The starting design is an antibody Fv modeled against Acra5, a putative sodium channel alpha-toxin from the scorpion Androctonus crassicauda. All structures here are computed, and every effect on binding is a prediction drawn from them, not a measurement.

Starting design: VH: EVQLVESGGGLVQPGGSLKLSCAASGFTSSSFSVNWVRQAPGKGLEWVARILSRSSGYDTYYADSVKDRFTISRDDSKNTAYLQMNNLKTEDTAVYYCARARRLLKQSFEYWGQGTLVTVSS VL: QTVVTQEPSLTVSPGGTVTLTCGSSTGAVTGLNPANWVQQKPGQAPRGLIGSTDNRLSGTPARFSGSLLGGKAALTLSGVQPEDEAEYYCLLRYSGGWVFGGGTKLTVL

Target: VRDGYIMIKDTNCKFSCNIFKKWEYCSPLCQSKGAETGYCYNFGCWCLDLPDDVPVYGDRGVICRT

The two are predicted to dock like this:
Amino acid sequence: VRDGYIMIKDTNCKFSCNIFKKWEYCSPLCQSKGAETGYCYNFGCWCLDLPDDVPVYGDRGVICRT
Amino acid sequence: EVQLVESGGGLVQPGGSLKLSCAASGFTSSSFSVNWVRQAPGKGLEWVARILSRSSGYDTYYADSVKDRFTISRDDSKNTAYLQMNNLKTEDTAVYYCARARRLLKQSFEYWGQGTLVTVSS
Amino acid sequence: QTVVTQEPSLTVSPGGTVTLTCGSSTGAVTGLNPANWVQQKPGQAPRGLIGSTDNRLSGTPARFSGSLLGGKAALTLSGVQPEDEAEYYCLLRYSGGWVFGGGTKLTVL
């Protein structure tokens, strides 16, 4: 497993989140991707213990273009 | 109420084996990581091992000091985690605690058992 | 090997304010490195205080707060009580596991 920002499917872009609602959006979203939990940090969902086959921000070495 | 109870500690000679148990009550354990933490007499806390939840595939991780000698496992039907300790050494002498997260903060060390003593001596 | 560093001991007067720190040998501690804080009184099992850097766990008094400070995780006690005399451990997350600091012995005089 690894920690990381999850990306919108078929993009290099992080999910956007409200930094004032640390857990409400990101925790269930990270869990839906197989992580144990997650939270909003720097406007992205930081997920803890993602499966190794789930791509994280930075894996593709390209910038977000949406 | 969440309760964690460790058992299986005792006196063992170097090279011996013990199996510790951590029985949980008051919630469904399959959704949570389980950690083992130990404390040698007069020393600080040391993280030993963790096993992830069923949804994370039960992956296991170990401290370097116990890798290849200790095996963490769980049986969610019994709400119980285990620590199989093989080839024990005198430096493994410690009180062994299990610790678990609360629901939303699955990475927290909120709930602790009272510990079980393992003594490894000749 | 990752080392997590805490002050070995600190002293505070009742009613005072004290901040304990938790630093990493690998670099600055940020919000991507969630920290936990654990209290242990003599002869007792540890008790969780703070999870995920700044979230008070069940039963943690409001005088305890977690934060990031100067590239370290921090535990601040405001209005310290005599019963807060204990050892305080931080732990930081690494590579699927955790590393405990050496602990801070807090003396309330």

Binder residues carry the prefix H: (heavy chain) or L: (light chain), and target residues have none. Numbering runs sequentially along each chain and follows no antibody scheme.

The Fv spans an acidic region and an aromatic one. In the first, H:S33 hydrogen-bonds to E36, H:Q107 to E36 and D49, and salt bridges join H:R50 to D49 and L:R93 to D3 and D49. In the second, the L:G31 backbone bonds to Y39 and Y41, L:L32 lies against Y41 and W46, and H:L105 and L:S52 meet the helical residue W23. Nearby, L:D54 pairs with K22. Each step is compared with the baseline, the best design up to that point.

## Step 1: Peripheral positions

H:D59→L + L:T30→V + L:N55→M makes three polar residues hydrophobic. The originals only graze V1, Y41 and the K22/W23 pair, respectively. The variant ranks worse and is dropped. It has no reliable pose, and such faint original contacts do not explain the loss.

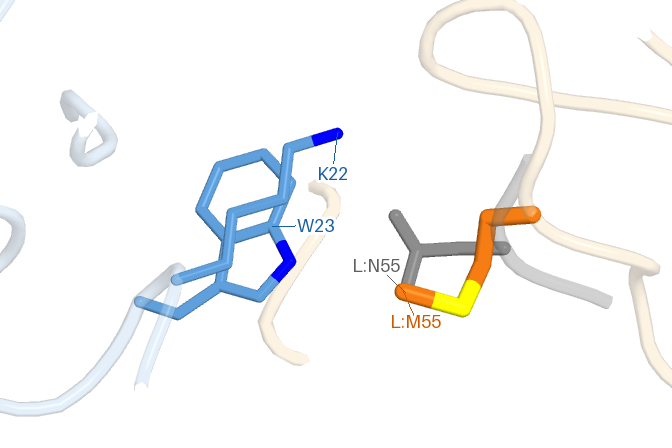
L:N55→M beside K22 and W23, with the old side chain gray, the new one orange and target residues blue. In every panel, a dashed line is a polar contact in that particular model; a bond that most other predictions lack is treated as absent in the text.

## Step 2: Threonine, proline and glycine

In H:S53→T + H:K106→P + L:L32→G, the serine brushes E36, the lysine rests on E36 and T37, and the leucine on Y41 and W46. The combination is predicted to be neutral, so the baseline stands. Proline keeps the lysine's contacts, while glycine loses the aromatic packing but retains a backbone bond to W46. H:S33 loses a bond to E36, and a new one from L:T30 to Y41 may help compensate.

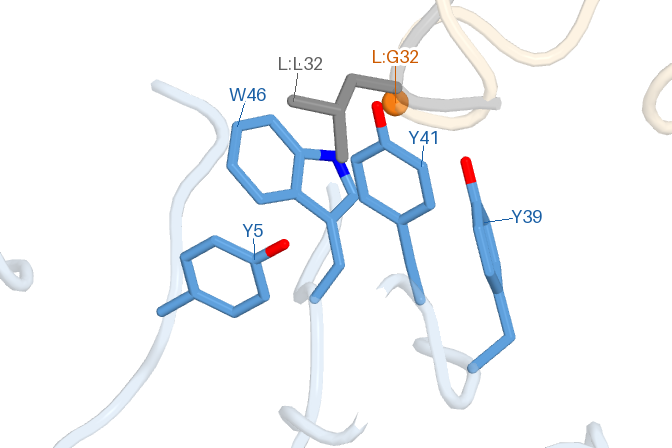
L:L32→G with Y5, Y39, Y41 and W46.

## Step 3: Tyrosines in the CDR3 loops

H:L105→Y + L:R93→Y replaces the leucine on W23 and the arginine bridging D3 and D49. The calculation strongly disfavors the pair, which is discarded. No dependable pose emerges. Removing a positive charge from two carboxylates is a plausible cause, though crowding at W23 could contribute.

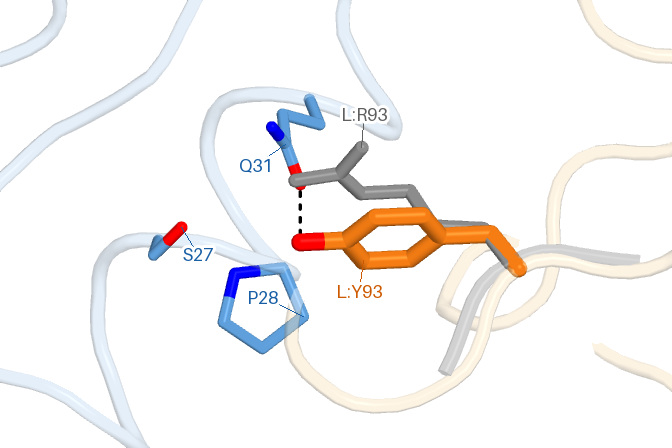
L:R93→Y with S27, P28 and Q31, the old binder superimposed on the new pose.

## Step 4: Glycine and two prolines

H:K106→G + H:Q107→P + L:A35→P alters the lysine on E36 and T37, the glutamine bonded to E36 and D49, and an alanine with no stable contact. The ranking hardly moves, and nothing is kept. H:P107 still touches E36 and L48 but lacks the hydrogen bonds, and H:G106 makes little contact. New interactions of H:F32 with E36 and H:S56 with the G34 backbone may offset this.

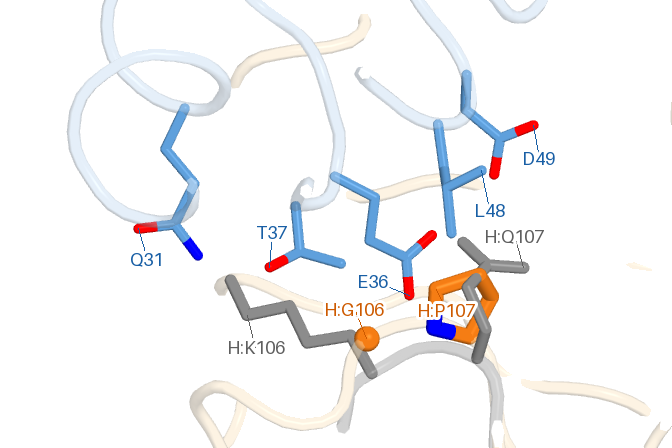
H:Q107→P + H:K106→G near Q31, E36, T37, L48 and D49.

## Step 5: Larger side chains in both regions

H:S33→N + H:Q107→R + L:L32→F changes two hydrogen-bond partners of E36 and the leucine on Y41 and W46. The predicted effect is neutral, leaving the baseline in place. In a shifted pose, phenylalanine also reaches Y5, but H:R107 finds no lasting partner and L:R93 loses D3. Gains and losses may cancel.

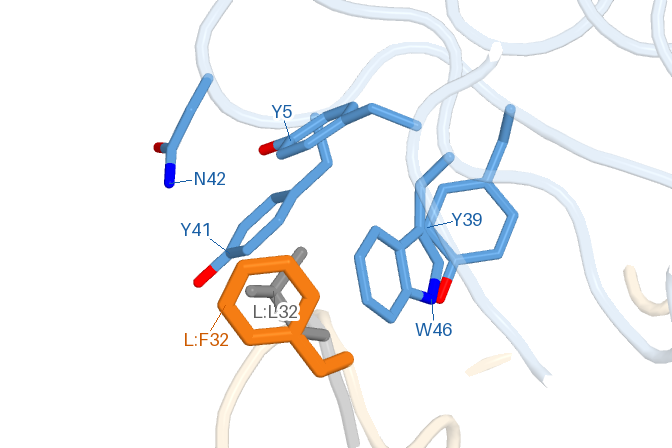
L:L32→F among Y5, Y39, Y41, N42 and W46.

## Step 6: Proline with tyrosine

H:K106→P + L:L32→Y again replaces the lysine on E36 and T37 and the leucine on Y41 and W46. This design ranks better and becomes the baseline. Tyrosine preserves the leucine's contacts, packs against Y5, and hydrogen-bonds to Y5 and N42. Proline merely maintains the lysine's contacts, so the likelier contributor is tyrosine, whose ring and hydroxyl suit an aromatic patch with polar edges. Neither change is tested alone.

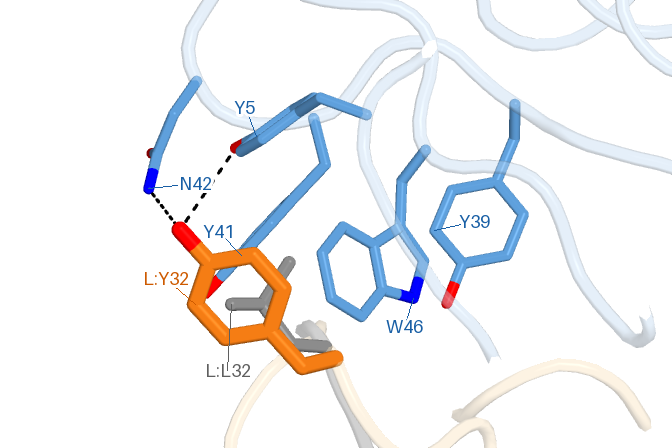
L:L32→Y among Y5, Y39, Y41, N42 and W46.

## Step 7: Methionine with tryptophan

H:S56→M + L:Y32→W exchanges a serine skimming G34 and the tyrosine engaging Y5, Y41, N42 and W46. The pair is predicted to diminish binding sharply and is rejected. Without a trustworthy pose the cause is uncertain, but tryptophan lacks the hydroxyl and may be too broad for this site.

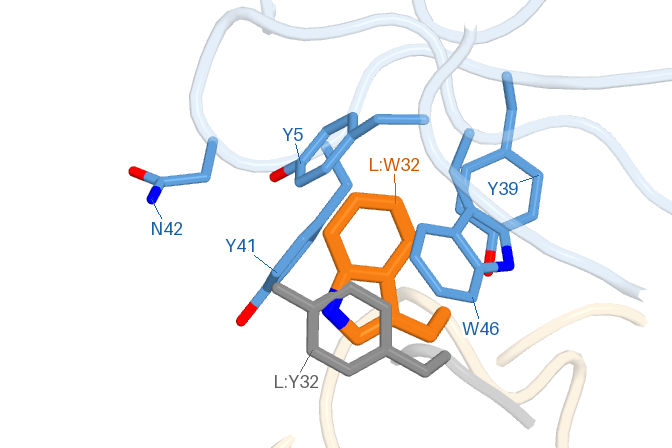
L:Y32→W with Y5, Y39, Y41, N42 and W46.

## Step 8: CDR-H3 and CDR-L1

H:L105→P + L:G31→D + L:P34→L affects the leucine on W23, the glycine whose backbone bonds to Y39 and Y41, and the proline now against Y39 and L48. The variant ranks far worse, and the baseline holds. It cannot be placed with confidence. Each change adds or removes a glycine or proline, so altered loop shape is a reasonable suspicion.

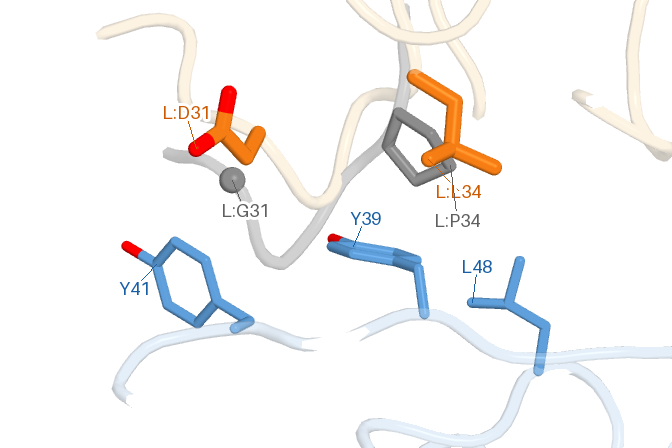
L:G31→D + L:P34→L beside Y39, Y41 and L48.

## Step 9: Two glycines and a leucine

H:Q107→G + L:Y32→G + L:P34→L replaces the glutamine bonded to E36 and D49, the tyrosine in the aromatic patch, and the proline on Y39 and L48. The predicted effect is strongly negative, and the changes are dropped. The pose is unresolved, perhaps because both regions lose side-chain contacts at once.

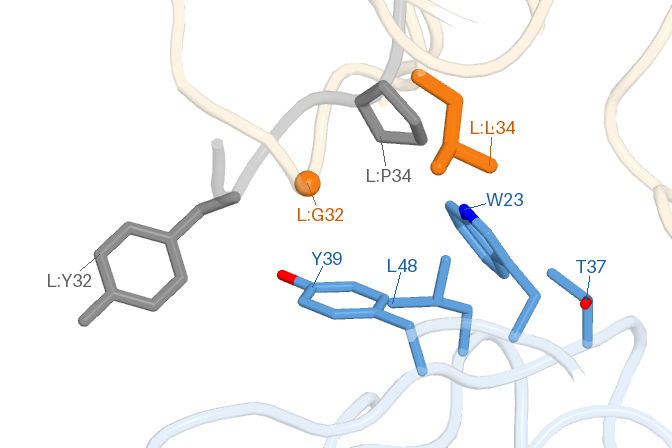
L:Y32→G + L:P34→L with W23, T37, Y39 and L48, the old binder overlaid on the new pose.

## Step 10: Basic residues and phenylalanine

In H:S53→K + H:Q107→R + L:Y32→F, the serine has no regular partner, the glutamine bonds to E36 and D49, and the tyrosine to Y5 and N42. The set is heavily disfavored by the calculation and is not kept. No clear pose results. The same arginine and phenylalanine are tolerated in step 5, so the lysine or the different background may matter. Extra positive charge does not appear sufficient, even near acidic residues.

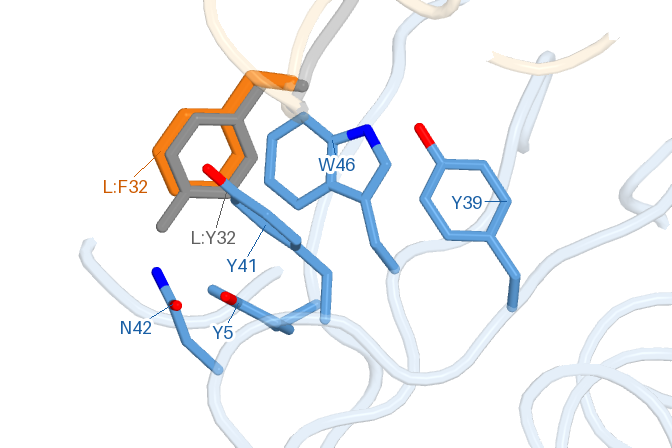
L:Y32→F with Y5, Y39, Y41, N42 and W46.

## Step 11: Branched side chains

L:G31→V + L:N55→I replaces the glycine bonded to Y39 and Y41 and an asparagine at the fringe of K22 and W23. It ranks far worse and is set aside. As in step 8, a variant lacking L:G31 has no credible pose, suggesting that a side chain here obstructs the backbone's close approach. However, L:N55 also turns hydrophobic in the disfavored step 1.

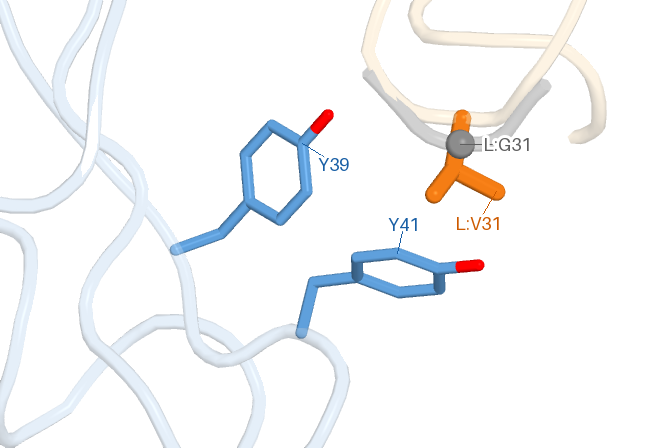
L:G31→V beside Y39 and Y41.

## Step 12: Glutamine and two isoleucines

H:S56→Q + H:L105→I + L:G96→I changes the serine near G34, the leucine on W23 and a glycine with no persistent contact. The set is predicted to be beneficial, and all three carry forward. Glutamine bonds to the target backbone at G34 and D49 and rests on E36, H:I105 keeps W23, and L:I96 reaches V1. L:N55 also engages K22 and W23. The added reach probably outweighs the loss of an H:R50 salt bridge to E36 and the L:Y32 backbone bond to W46.

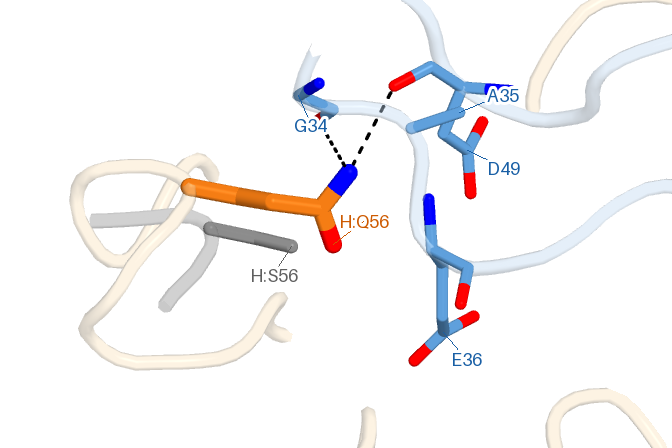
H:S56→Q near G34, A35, E36 and D49.

## Step 13: Lysine, methionine and phenylalanine

H:F32→K + H:L104→M + L:Y32→F replaces a phenylalanine grazing E36, a leucine without a steady partner, and the tyrosine bonded to Y5 and N42. The calculation shows no preference, so the baseline remains. L:F32 keeps the aromatic packing without the hydrogen bonds, and H:K32 settles against E36. The ring may therefore matter more than the hydroxyl, unless the other changes mask a cost.

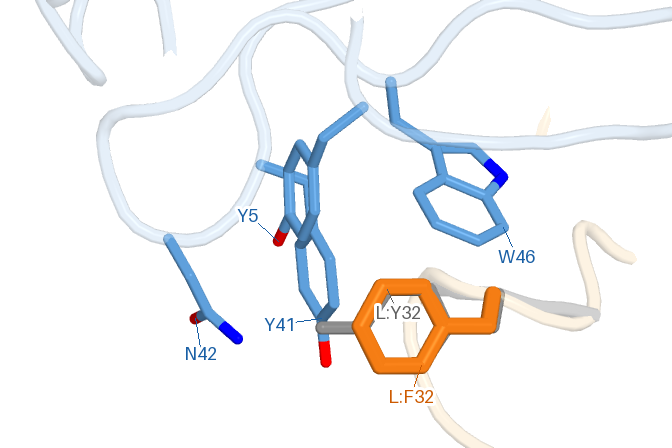
L:Y32→F with Y5, Y41, N42 and W46.

## Step 14: CDR-H3 and CDR-L2

H:Q107→V + L:S52→Q + L:D54→W replaces the glutamine bonded to E36 and D49, the serine contacting K22 and W23, and the aspartate paired with K22. The changes are predicted to boost binding slightly and enter the baseline. Tryptophan lies across K22, W23, Y39 and Y41, while L:Q52 bonds to W23 and T37 and touches Y39. Valine makes no stable contact. Broader coverage of the aromatic surface seems to narrowly repay the lost polar interactions.

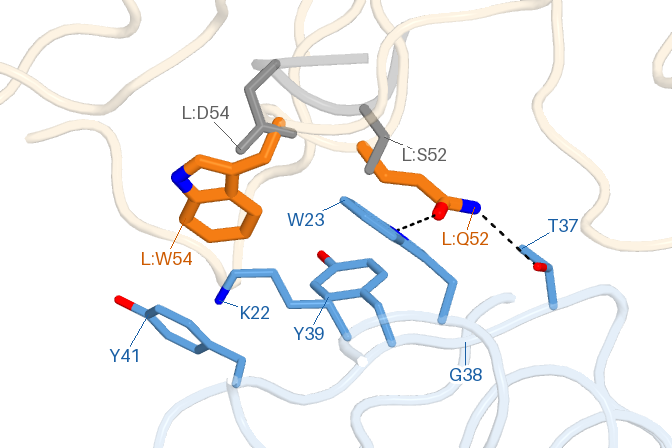
L:S52→Q + L:D54→W with K22, W23, T37, G38, Y39 and Y41.

## Step 15: Tyrosine and two aspartates

H:F32→Y + L:G31→D + L:W54→D alters a phenylalanine brushing Q31 and E36, the glycine bonded to Y39 and Y41, and the tryptophan spanning K22, W23, Y39 and Y41. The set is predicted to be highly deleterious and is abandoned. No pose is well defined. Replacing L:G31 is again suspect, possibly compounded by losing the tryptophan.

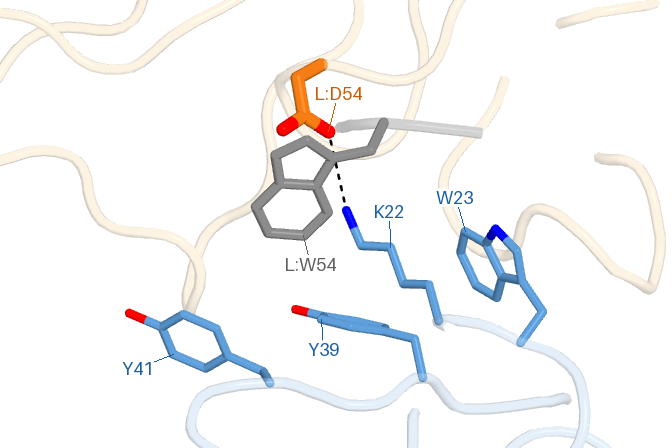
L:W54→D beside K22, W23, Y39 and Y41.

## Step 16: Two light-chain rings

L:Y32→G + L:W54→D replaces the ring on Y5, Y41 and W46 and the ring on K22, W23, Y39 and Y41. The variant ranks far worse, leaving the baseline unchanged. Aspartate recovers the K22 salt bridge, but glycine scarcely reaches the aromatic patch and H:P106 loses T37. Both residues are present in the neutral step 2, so the drop likely reflects giving up packing gained since then.

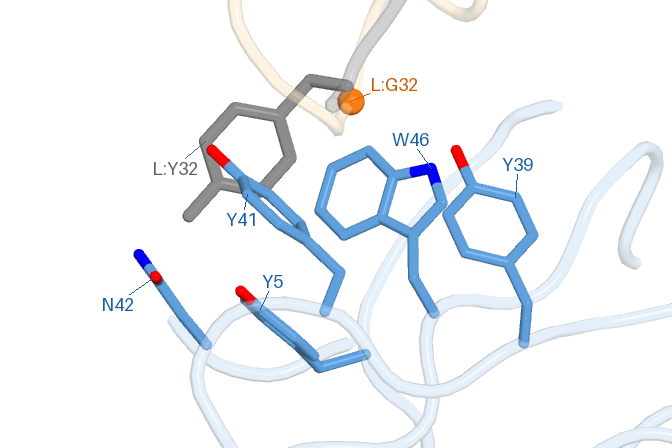
L:Y32→G with Y5, Y39, Y41, N42 and W46.

## The resulting design

The best design is that of step 14, carrying H:S56→Q + H:L105→I + H:K106→P + H:Q107→V + L:L32→Y + L:S52→Q + L:D54→W + L:G96→I. It ranks far better than the start, and its interface is predicted with moderate confidence.

Final design: VH: EVQLVESGGGLVQPGGSLKLSCAASGFTSSSFSVNWVRQAPGKGLEWVARILSRSQGYDTYYADSVKDRFTISRDDSKNTAYLQMNNLKTEDTAVYYCARARRLIPVSFEYWGQGTLVTVSS VL: QTVVTQEPSLTVSPGGTVTLTCGSSTGAVTGYNPANWVQQKPGQAPRGLIGQTWNRLSGTPARFSGSLLGGKAALTLSGVQPEDEAEYYCLLRYSIGWVFGGGTKLTVL

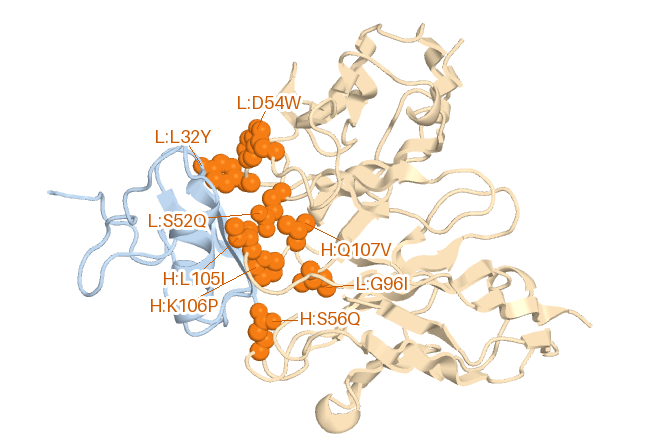
The final complex, with the target pale blue, the binder pale orange and side chains differing from the start as orange spheres.

The predictions favor a binder that covers the toxin's aromatic surface with rings of its own: L:Y32 against Y5, Y41 and W46, and L:W54 across W23, Y39 and Y41. Compact nonpolar residues support them, with H:I105 on W23, H:P106 on Q31 and T37, and L:P34 on Y39 and L48. The backbone bonds to Y39 and Y41 appear best served by L:G31. The acidic region is met by H:R50 and L:R93, with H:S33 bonding to E36, while the long amides H:Q56 and L:Q52 extend the hydrogen bonding.

Because the changes come in groups, these individual roles remain inferences. With that limit, the predictions argue against adding a side chain at L:G31, putting leucine at L:P34, enlarging L:Y32 to tryptophan, removing the charge of L:R93, or stripping away both light-chain rings.